# Substitutions in an antibody Fv against a DUF6751 family protein

The target, a DUF6751 family protein from Oscillospiraceae: MIKAIETVTVVNHTLDGDDDIFRCTVVRGASWYWQNNVSVSESGLNSARLLKCRIPAGNVPEGLTVNPGDKIVLGALESVSAEEFGELAHTHESATVLDVHRNLFGVNRHIYIEGA

The starting Fv, numbered sequentially along each chain: VH: QVQLQQSDAELVKPGASVKISCKASGYTFTSKAIHWVKQKPEQGLEWIGYIFPKNGKTKYNEKFKGKATLTADKSSSTAYMQLNSLTSEDSAVYFCKMNIAGYWGQGTTLTVSS VL: DIVMTQSQKFMSTSLGNRVSVTCKASQNVGRLLAWFQQKPGQSPKTLIYSASNRFSGVPDRFTGSGSGTDFTLTINNVQSEDLAEYFCQQYNDLPFTFGGGTKLEIK

Computed backbone of the complex, before any changes:
Amino acid sequence: MIKAIETVTVVNHTLDGDDDIFRCTVVRGASWYWQNNVSVSESGLNSARLLKCRIPAGNVPEGLTVNPGDKIVLGALESVSAEEFGELAHTHESATVLDVHRNLFGVNRHIYIEGA
Amino acid sequence: QVQLQQSDAELVKPGASVKISCKASGYTFTSKAIHWVKQKPEQGLEWIGYIFPKNGKTKYNEKFKGKATLTADKSSSTAYMQLNSLTSEDSAVYFCKMNIAGYWGQGTTLTVSS
Amino acid sequence: DIVMTQSQKFMSTSLGNRVSVTCKASQNVGRLLAWFQQKPGQSPKTLIYSASNRFSGVPDRFTGSGSGTDFTLTINNVQSEDLAEYFCQQYNDLPFTFGGGTKLEIK
């Protein structure tokens, strides 16, 4: 049973002329879980955290988009500047979106987001 | 047309402080962040930090905390970077820049020599 | 800190050729990557932001591509005035780090 009790914010990047614009969409009712991964490379052992976030279909705000390269933030944010976008990893629990899956079949329909 | 005019080159002694100015024109000064960048020939480009002139918010690269202090004067549309406790490692060209990916000042050469 | 690697420090080409300058991030930076041009004795100029968007006044022979960790600046129909050093910078996470630069020479 996925407990989707967290509030998260999806931060989309867009452009207005030469200005980077970051649109915040607050999502009430998501799950938020970090999975630790360990891997081996030429430089030795690597440890990384992978965010797994699920938004039940019933909690998806109208017009929500989530794309690789966006950020997802634990908590509610109303707006961010371009500079504040780059600060999110230091000021909030957050991740850069790596992959998005829309699970549209069955009884547990949701958006699944992986981030790091 | 956006222009960032920096103050002239400086020759200073080790241990001193210097304050580099960056005068902005051609846009609303308070609406855009001013970023500062250090360039040394063998070490490339390093991001120092930014200031948002509207409210004075600053953020620094941890490497430059304690070394650099960023300020802005809204009435003169001028941003400043003060560098303290200068050593030969601080000799470089310093740029101001409007936004993260925007217009650049012409650069200010700082030479720290005894 | 996110390390930005430009694996080729020097590149040579002839007028009219197509060249590609690469930049690799040590972790995913989305599309938040800029390219700058610095001609000898001058300050840098912004060419590309958001990985692929040309800054104002930049000729369309400069194109940017990529996302995530691998980025490319492509210069089509190289002109003599393209003699410069090219830097990438990520702005996805503090500190906003630069690549080491790629010097383009024209034979």
């Amino acid at each position: 049973m996925i407990k989707a009790i967290e509030t998260v914010t999806v931060v989309n990047h867009t452009l207005d002329g030469d200005d980077d614009i970051f649109r915040c969409t607050v999502v009430r009712g998501a799950s938020w879980y970090w999975q630790n991964n360990v891997s081996v490379s030429e430089s030795g052992l690597n440890s990384a955290r992978l965010l797994k976030c699920r938004i039940p279909a019933g909690n998806v705000p109208e017009g929500l988009t989530v794309n690789p390269g966006d950020k997802i933030v634990l908590g509610a944010l109303e707006s961010v500047s371009a500079e504040e976008f780059g600060e999110l990893a230091h000021t909030h629990e957050s991740a850069t979106v790596l992959d998005v899956h829309r699970n549209l079949f069955g009884v547990n329909r949701h958006i699944y987001i992986e981030g790091a | 047309q956006v222009q960032l005019q920096q103050s002239d080159a400086e020759l200073v002694k080790p241990g001193a402080s210097v304050k580099i100015s960056c005068k902005a024109s051609g846009y609303t000064f308070t609406s855009k962040a001013i970023h500062w960048v250090k360039q040394k020939p063998e070490q490339g480009l390093e991001w120092i930090g930014y200031i948002f002139p509207k409210n004075g918010k600053t953020k620094y690269n941890e490497k430059f905390k304690g070394k650099a202090t960023l300020t802005a004067d809204k009435s003169s549309s001028t941003a400043y970077m003060q560098l303290n406790s200068l050593t030969s490692e601080d000799s470089a060209v310093y740029f101001c820049k409007m936004n993260i990916a925007g217009y650049w000042g012409q650069g200010t050469t700082l030479t720290v020599s005894s | 800190d996110i390390v930005m690697t430009q694996s080729q420090k020097f590149m040579s080409t002839s007028l009219g050729n197509r060249v590609s300058v690469t930049c690799k991030a040590s972790q995913n930076v989305g599309r938040l990557l800029a390219w700058f041009q610095q001609k000898p004795g001058q300050s840098p100029k912004t060419l590309i932001y958001s990985a692929s968007n040309r800054f104002s006044g930049v000729p369309d022979r400069f194109t940017g591509s990529g996302s995530g960790t691998d980025f490319t600046l492509t210069i089509n129909n190289v002109q003599s005035e393209d003699l410069a050093e090219y830097f990438c910078q990520q702005y996805n996470d503090l500190p906003f780090t630069f690549g080491g630069g790629t010097k383009l020479e024209i034979k």

All structures and binding outcomes here were computed, and none was measured in an experiment.

## 1. VH Y50->N

VH Y50, in CDR-H2, lay against target E83 and E87 and hydrogen-bonded to E87. Per the model, Y50->N probably lowered affinity sharply relative to the starting design, which stayed the template (the best design so far).

The mutant could not be placed reliably on the target. Asparagine can hydrogen-bond, but it presumably lacked the reach and broad face that the ring offered these helical glutamates.

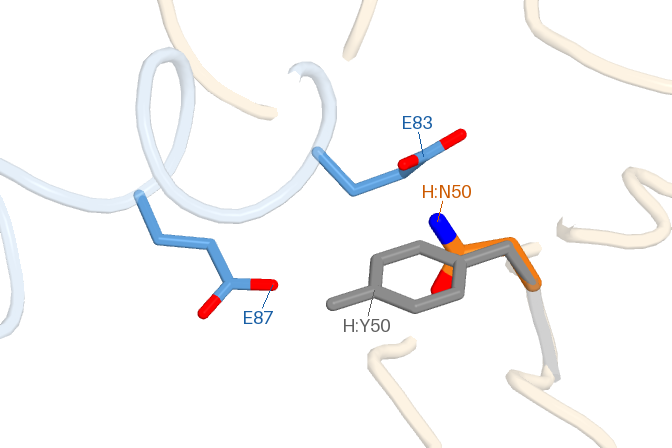
VH Y50->N laid onto the template's pose, with the old side chain in gray, the new one in orange, and target E83 and E87 in blue. Only one of the repeated predictions is pictured each time, with dashes for its possible hydrogen bonds; only those that persist from model to model count as bonds in the text.

## 2. VH Y50->R

The same tyrosine, with its contacts to target E83 and E87, became arginine. From what the model says, this likely diminished binding a great deal.

Again the pose was too uncertain to read. A positive charge looks attractive beside glutamates, but both failures suggest that the tyrosine's rigid shape and hydroxyl placement mattered more.

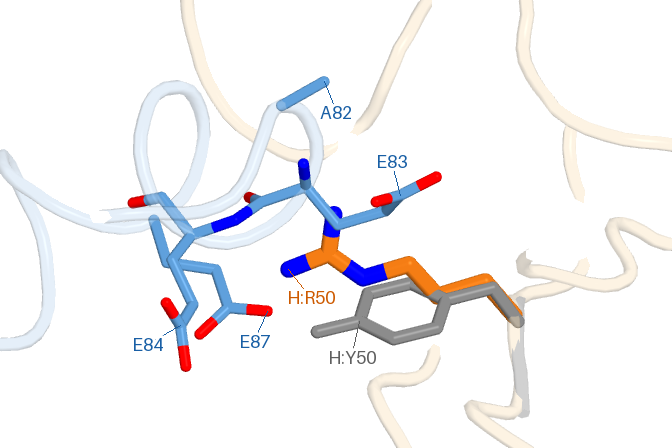
VH Y50->R laid onto the template's pose, near target A82, E83, E84 and E87.

## 3. VL L32->I

VL L32, in CDR-L1, nestled against target H13, F22 and F85. The predicted affinity with L32->I was essentially unaltered, and leucine stayed.

Isoleucine met the same residues, while VL Y49 gained contact with target D20 and VL S50 hydrogen-bonded to target H13 and D20. This aromatic patch apparently accepted either aliphatic shape, and the added bonds brought no clear benefit.

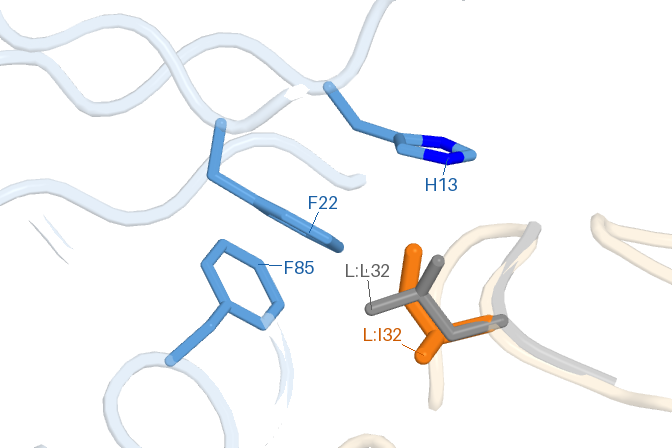
VL L32->I with target H13, F22 and F85.

## 4. VL G30->H

VL G30, also in CDR-L1, only grazed target G69. Per the model, G30->H probably cut affinity severely, so it was dropped.

The histidine reached target T96, and hydrogen bonds appeared from the VL S56 backbone to target D18 and from VL D93 to target H90. However, the salt bridge from VL D93 to target K71 disappeared, as did the hydrogen bonds from VL Y49 to target D18 and from the VL L94 backbone to target H90. Such scattered changes suggest that adding a ring here shifted how VL sat.

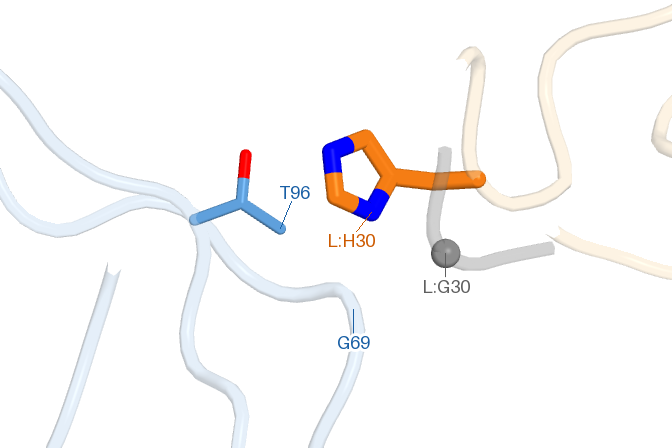
VL G30->H with target G69 and T96.

## 5. VL L94->I

VL L94, in CDR-L3, rested on target E87 and H90, and its backbone hydrogen-bonded to H90 and to the backbone of target G86. From what the model says, L94->I likely enhanced binding, and this mutant became the template.

Isoleucine kept the same contacts, so they do not explain the gain. Its beta branch may have steadied the loop or fitted the helix more snugly.

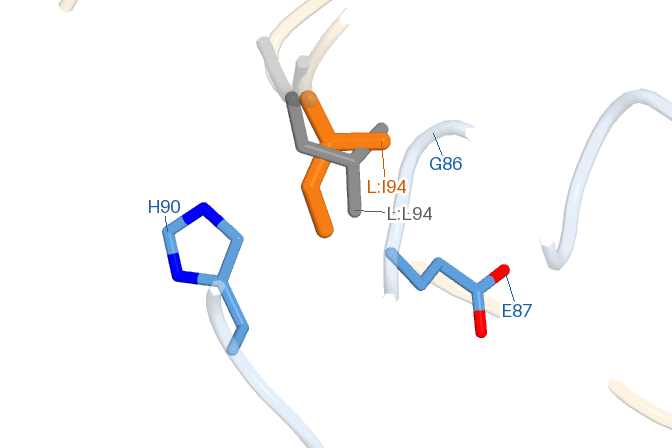
VL L94->I with target G86, E87 and H90.

## 6. VL F96->Y

VL F96, in CDR-L3, covered target G86. Predicted affinity with F96->Y was badly compromised, and phenylalanine stayed.

Tyrosine still touched G86, and VL S50 gained a hydrogen bond to target H13, but VH I100 in CDR-H3 lost its hold on target A82 and E83. The extra hydroxyl may have crowded the space where VH and VL met the helix.

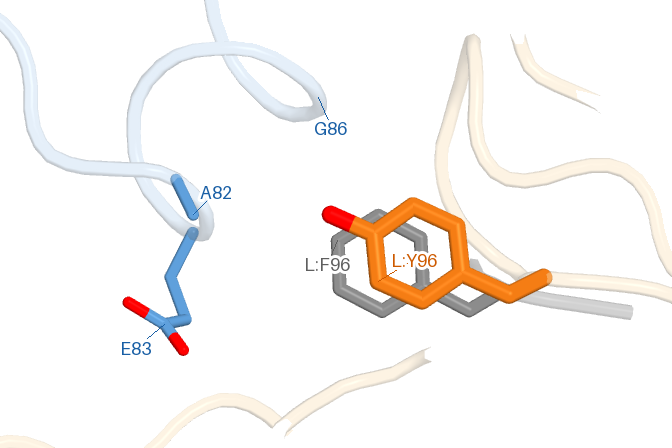
VL F96->Y with target A82, E83 and G86.

## 7. VL Y49->F

VL Y49, a framework residue just before CDR-L2, leaned on target D18 and hydrogen-bonded to both D18 and the backbone of target G17. Per the model, Y49->F probably boosted affinity, and it joined L94->I in the template.

Phenylalanine gave up those bonds and settled against target L15, D18 and D20, while the VL S56 backbone picked up a hydrogen bond to D18. Removing the hydroxyl plausibly allowed closer nonpolar packing. Hydrogen bonds near the surface compete with water, so losing them can be cheap.

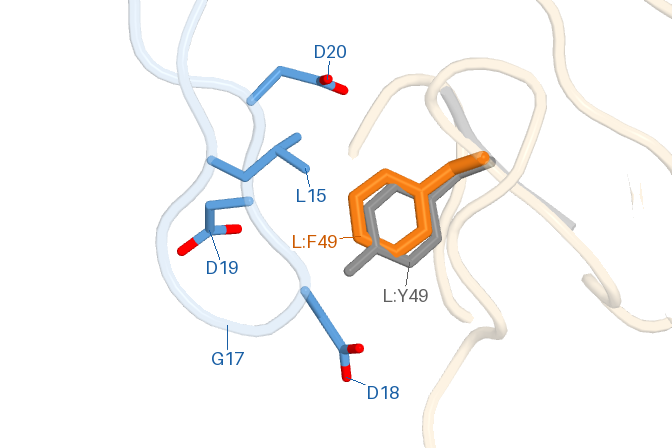
VL Y49->F with target L15, G17, D18, D19 and D20.

## 8. VL F49->L

The new VL F49, lying against target L15, D18 and D20, became leucine. From what the model says, this likely had little effect on binding, and phenylalanine was retained.

Leucine kept L15 and D18 but not D20. VL S50 gained contact with L15, and VL N53 hydrogen-bonded to the target G17 backbone. The site seemed to favor a nonpolar side chain without requiring a ring.

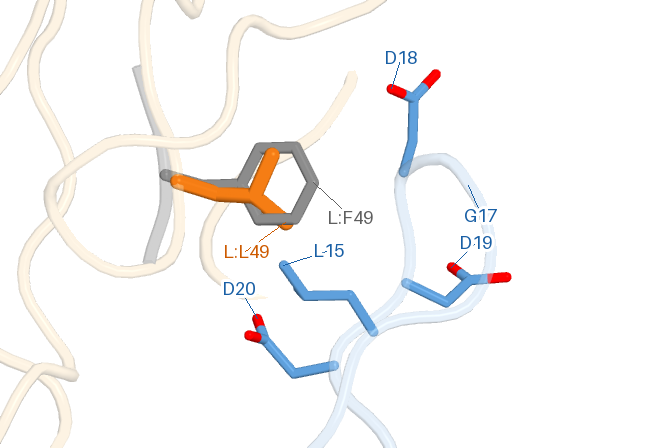
VL F49->L with target L15, G17, D18, D19 and D20.

## 9. VL F55->L

VL F55, in CDR-L2, sat against target D18. Predicted affinity with F55->L was about the same, so the template stood.

Leucine made the same contact, suggesting that a smaller hydrophobic side chain was enough beside this loop aspartate.

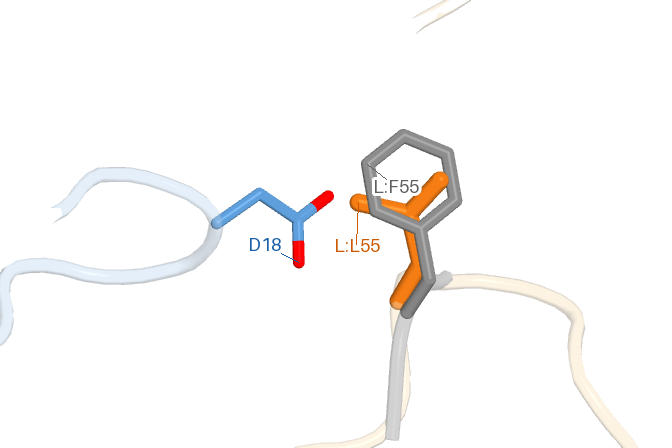
VL F55->L with target D18.

## 10. VL I94->H

VL I94 touched target E87 and H90, with backbone hydrogen bonds to target G86 and H90. Per the model, I94->H probably lowered affinity, and isoleucine stayed.

Histidine kept those bonds and added a hydrogen bond to the target E83 backbone. It now lay against G86 and E87 instead of E87 and H90, and VH Y50 lost its packing against E87. The polar ring likely fitted less well than isoleucine and disturbed an important neighbor.

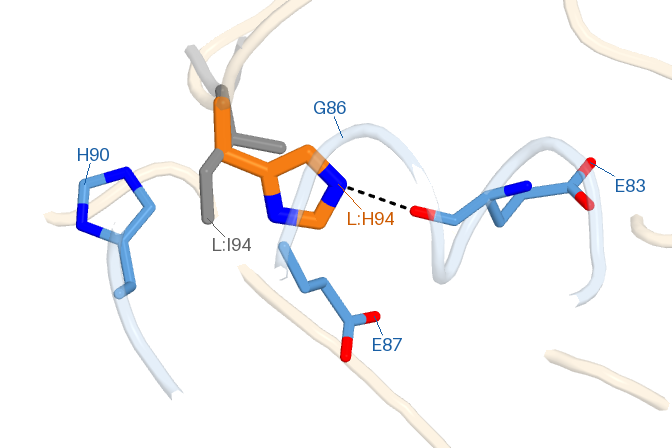
VL I94->H with target E83, G86, E87 and H90.

## 11. VL F96->N

VL F96, still over target G86, became asparagine. From what the model says, this likely made little difference to binding, and it was not carried forward.

Asparagine made no consistent contact with the target, so the ring's contact appeared dispensable. Together with the tyrosine mutant, this suggests that the position tolerated shrinking far better than growing.

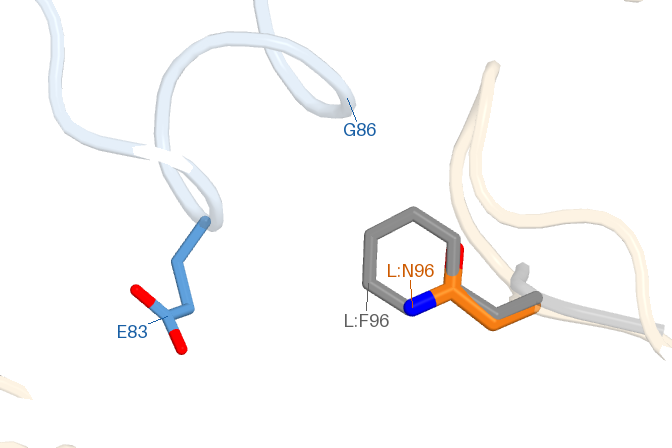
VL F96->N with target E83 and G86.

## 12. VL N92->D

VL N92, in CDR-L3, hydrogen-bonded to target T96 and, through its backbone, to target K71. Predicted affinity with N92->D was roughly unchanged, and asparagine stayed.

Aspartate traded those bonds for a salt bridge with K71, and VL N28 lost contact with target L98. The gains and losses may have cancelled, especially as VL D93 already paired with that lysine in the template.

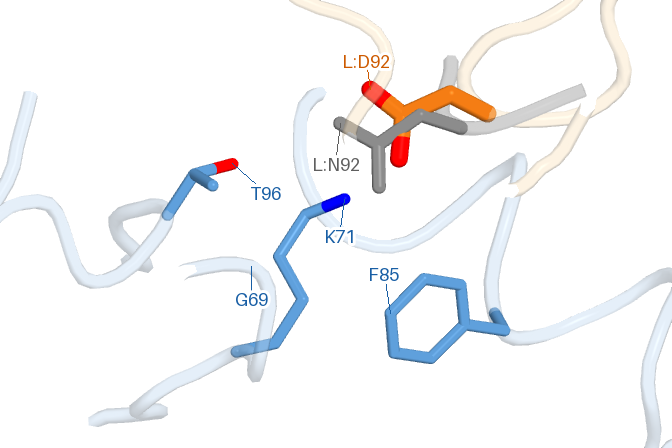
VL N92->D with target G69, K71, F85 and T96.

## 13. VL S50->R

VL S50, in CDR-L2, just brushed target H13, L15 and D20. Per the model, S50->R probably reduced affinity, so serine was kept.

Arginine pressed against H13 and L15 and hydrogen-bonded to H13, but formed no salt bridge with D20. The added contacts do not account for the loss, though partly burying a bulky, unpaired charge could.

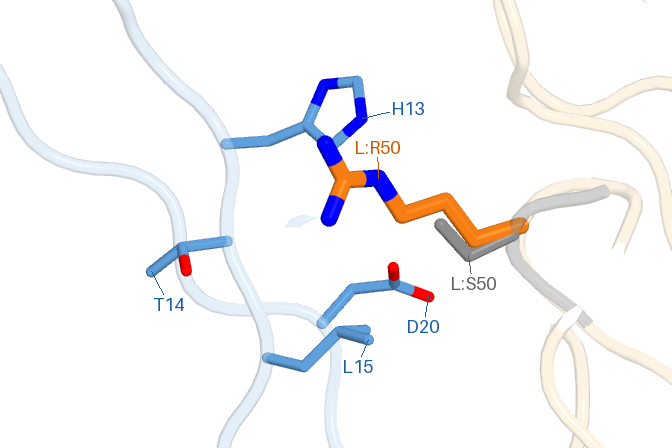
VL S50->R with target H13, T14, L15 and D20.

## 14. VL R54->K

VL R54, in CDR-L2, had only marginal contact with target D18. From what the model says, R54->K likely left binding much as it was, and arginine stayed.

Lysine was just as peripheral. Little change would be expected from a substitution that preserved charge at the rim.

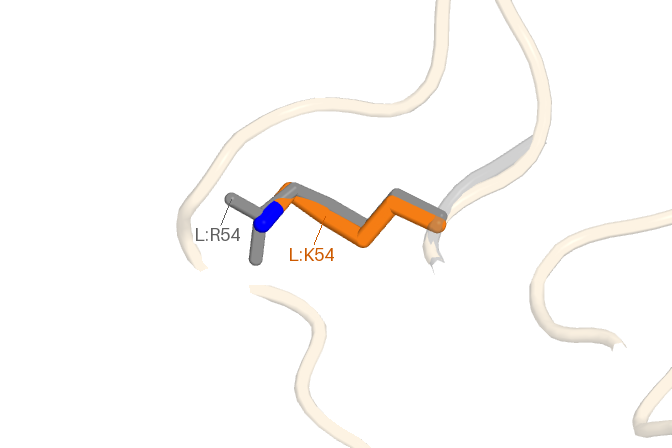
VL R54->K, with no target residue close enough to be drawn.

## 15. VL N28->I

VL N28, in CDR-L1, touched target L98. Predicted affinity with N28->I was close to the template's, so it was not adopted.

Isoleucine contacted target T96 as well as L98. The spot may have been too exposed for extra hydrophobic surface to pay.

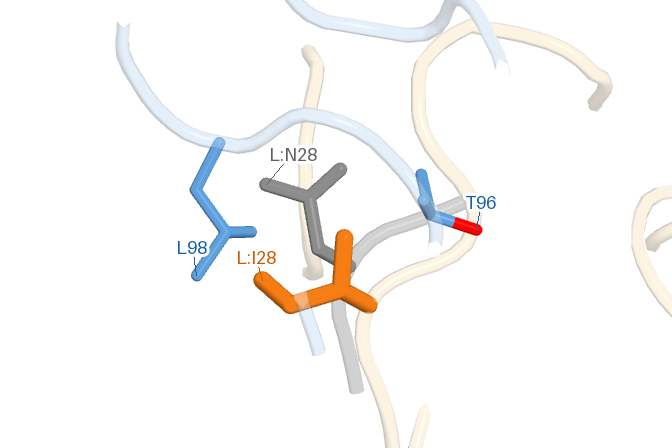
VL N28->I with target T96 and L98.

## 16. VL F55->W

VL F55, beside target D18, became tryptophan. Per the model, this probably did not alter affinity appreciably, and phenylalanine stayed.

Tryptophan also touched only D18. With leucine behaving similarly, size seemed to matter little here.

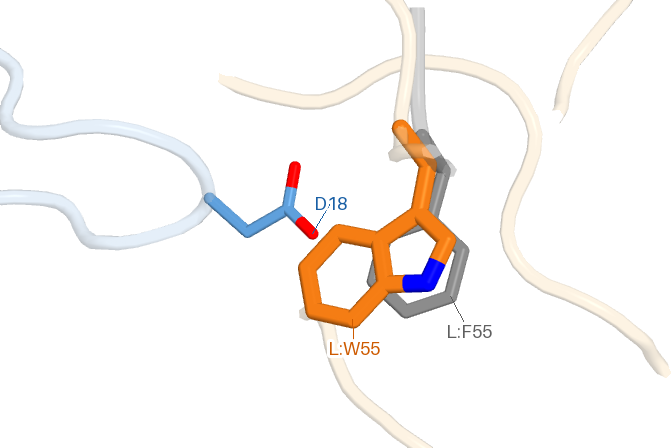
VL F55->W with target D18.

## The resulting design

The best design carried VL Y49->F/L94->I and was predicted, with a confidently modelled interface, to bind far better than the start: VH: QVQLQQSDAELVKPGASVKISCKASGYTFTSKAIHWVKQKPEQGLEWIGYIFPKNGKTKYNEKFKGKATLTADKSSSTAYMQLNSLTSEDSAVYFCKMNIAGYWGQGTTLTVSS VL: DIVMTQSQKFMSTSLGNRVSVTCKASQNVGRLLAWFQQKPGQSPKTLIFSASNRFSGVPDRFTGSGSGTDFTLTINNVQSEDLAEYFCQQYNDIPFTFGGGTKLEIK

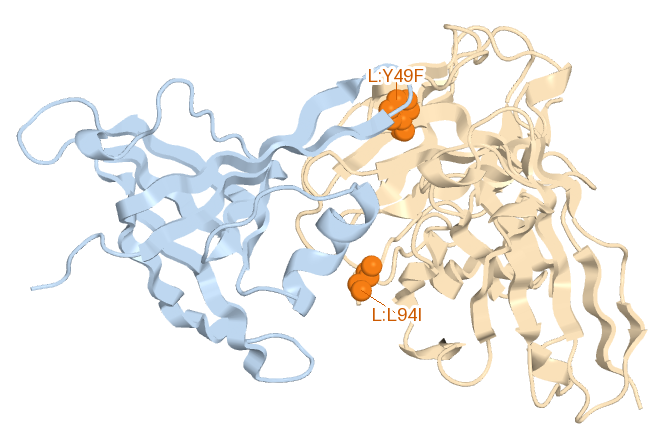
The whole final complex, with the target in pale blue, the binder in pale orange, and the side chains that differ from the start as orange spheres.

## What this target wants

On the target's A82 to H90 helix, the predictions favored tyrosine at VH 50 and an aliphatic residue, best isoleucine, at VL 94. VH A33, H35, K57, K59 and I100 also engaged this acidic helix, but were never varied.

From target L15 to D20, they favored a nonpolar phenylalanine or leucine at VL 49, supported by hydrogen bonds from VL S56 to target D18 and VL Y91 to target D20. Leucine or isoleucine at VL 32 suited target H13, F22 and F85. Untested salt bridges joined VH K32 to target D19 and VL D93 to target K71.

VL 28, 54, 55 and 92 tolerated the substitutions tried without predicted gain. The predictions argued against replacing VH Y50, adding bulk at VL G30, S50 or F96, and placing histidine at VL 94. Neither arginine near the target's acidic residues nor extra hydrogen bonds reliably helped, and the predicted gains came from small changes that left a well-fitting nonpolar side chain.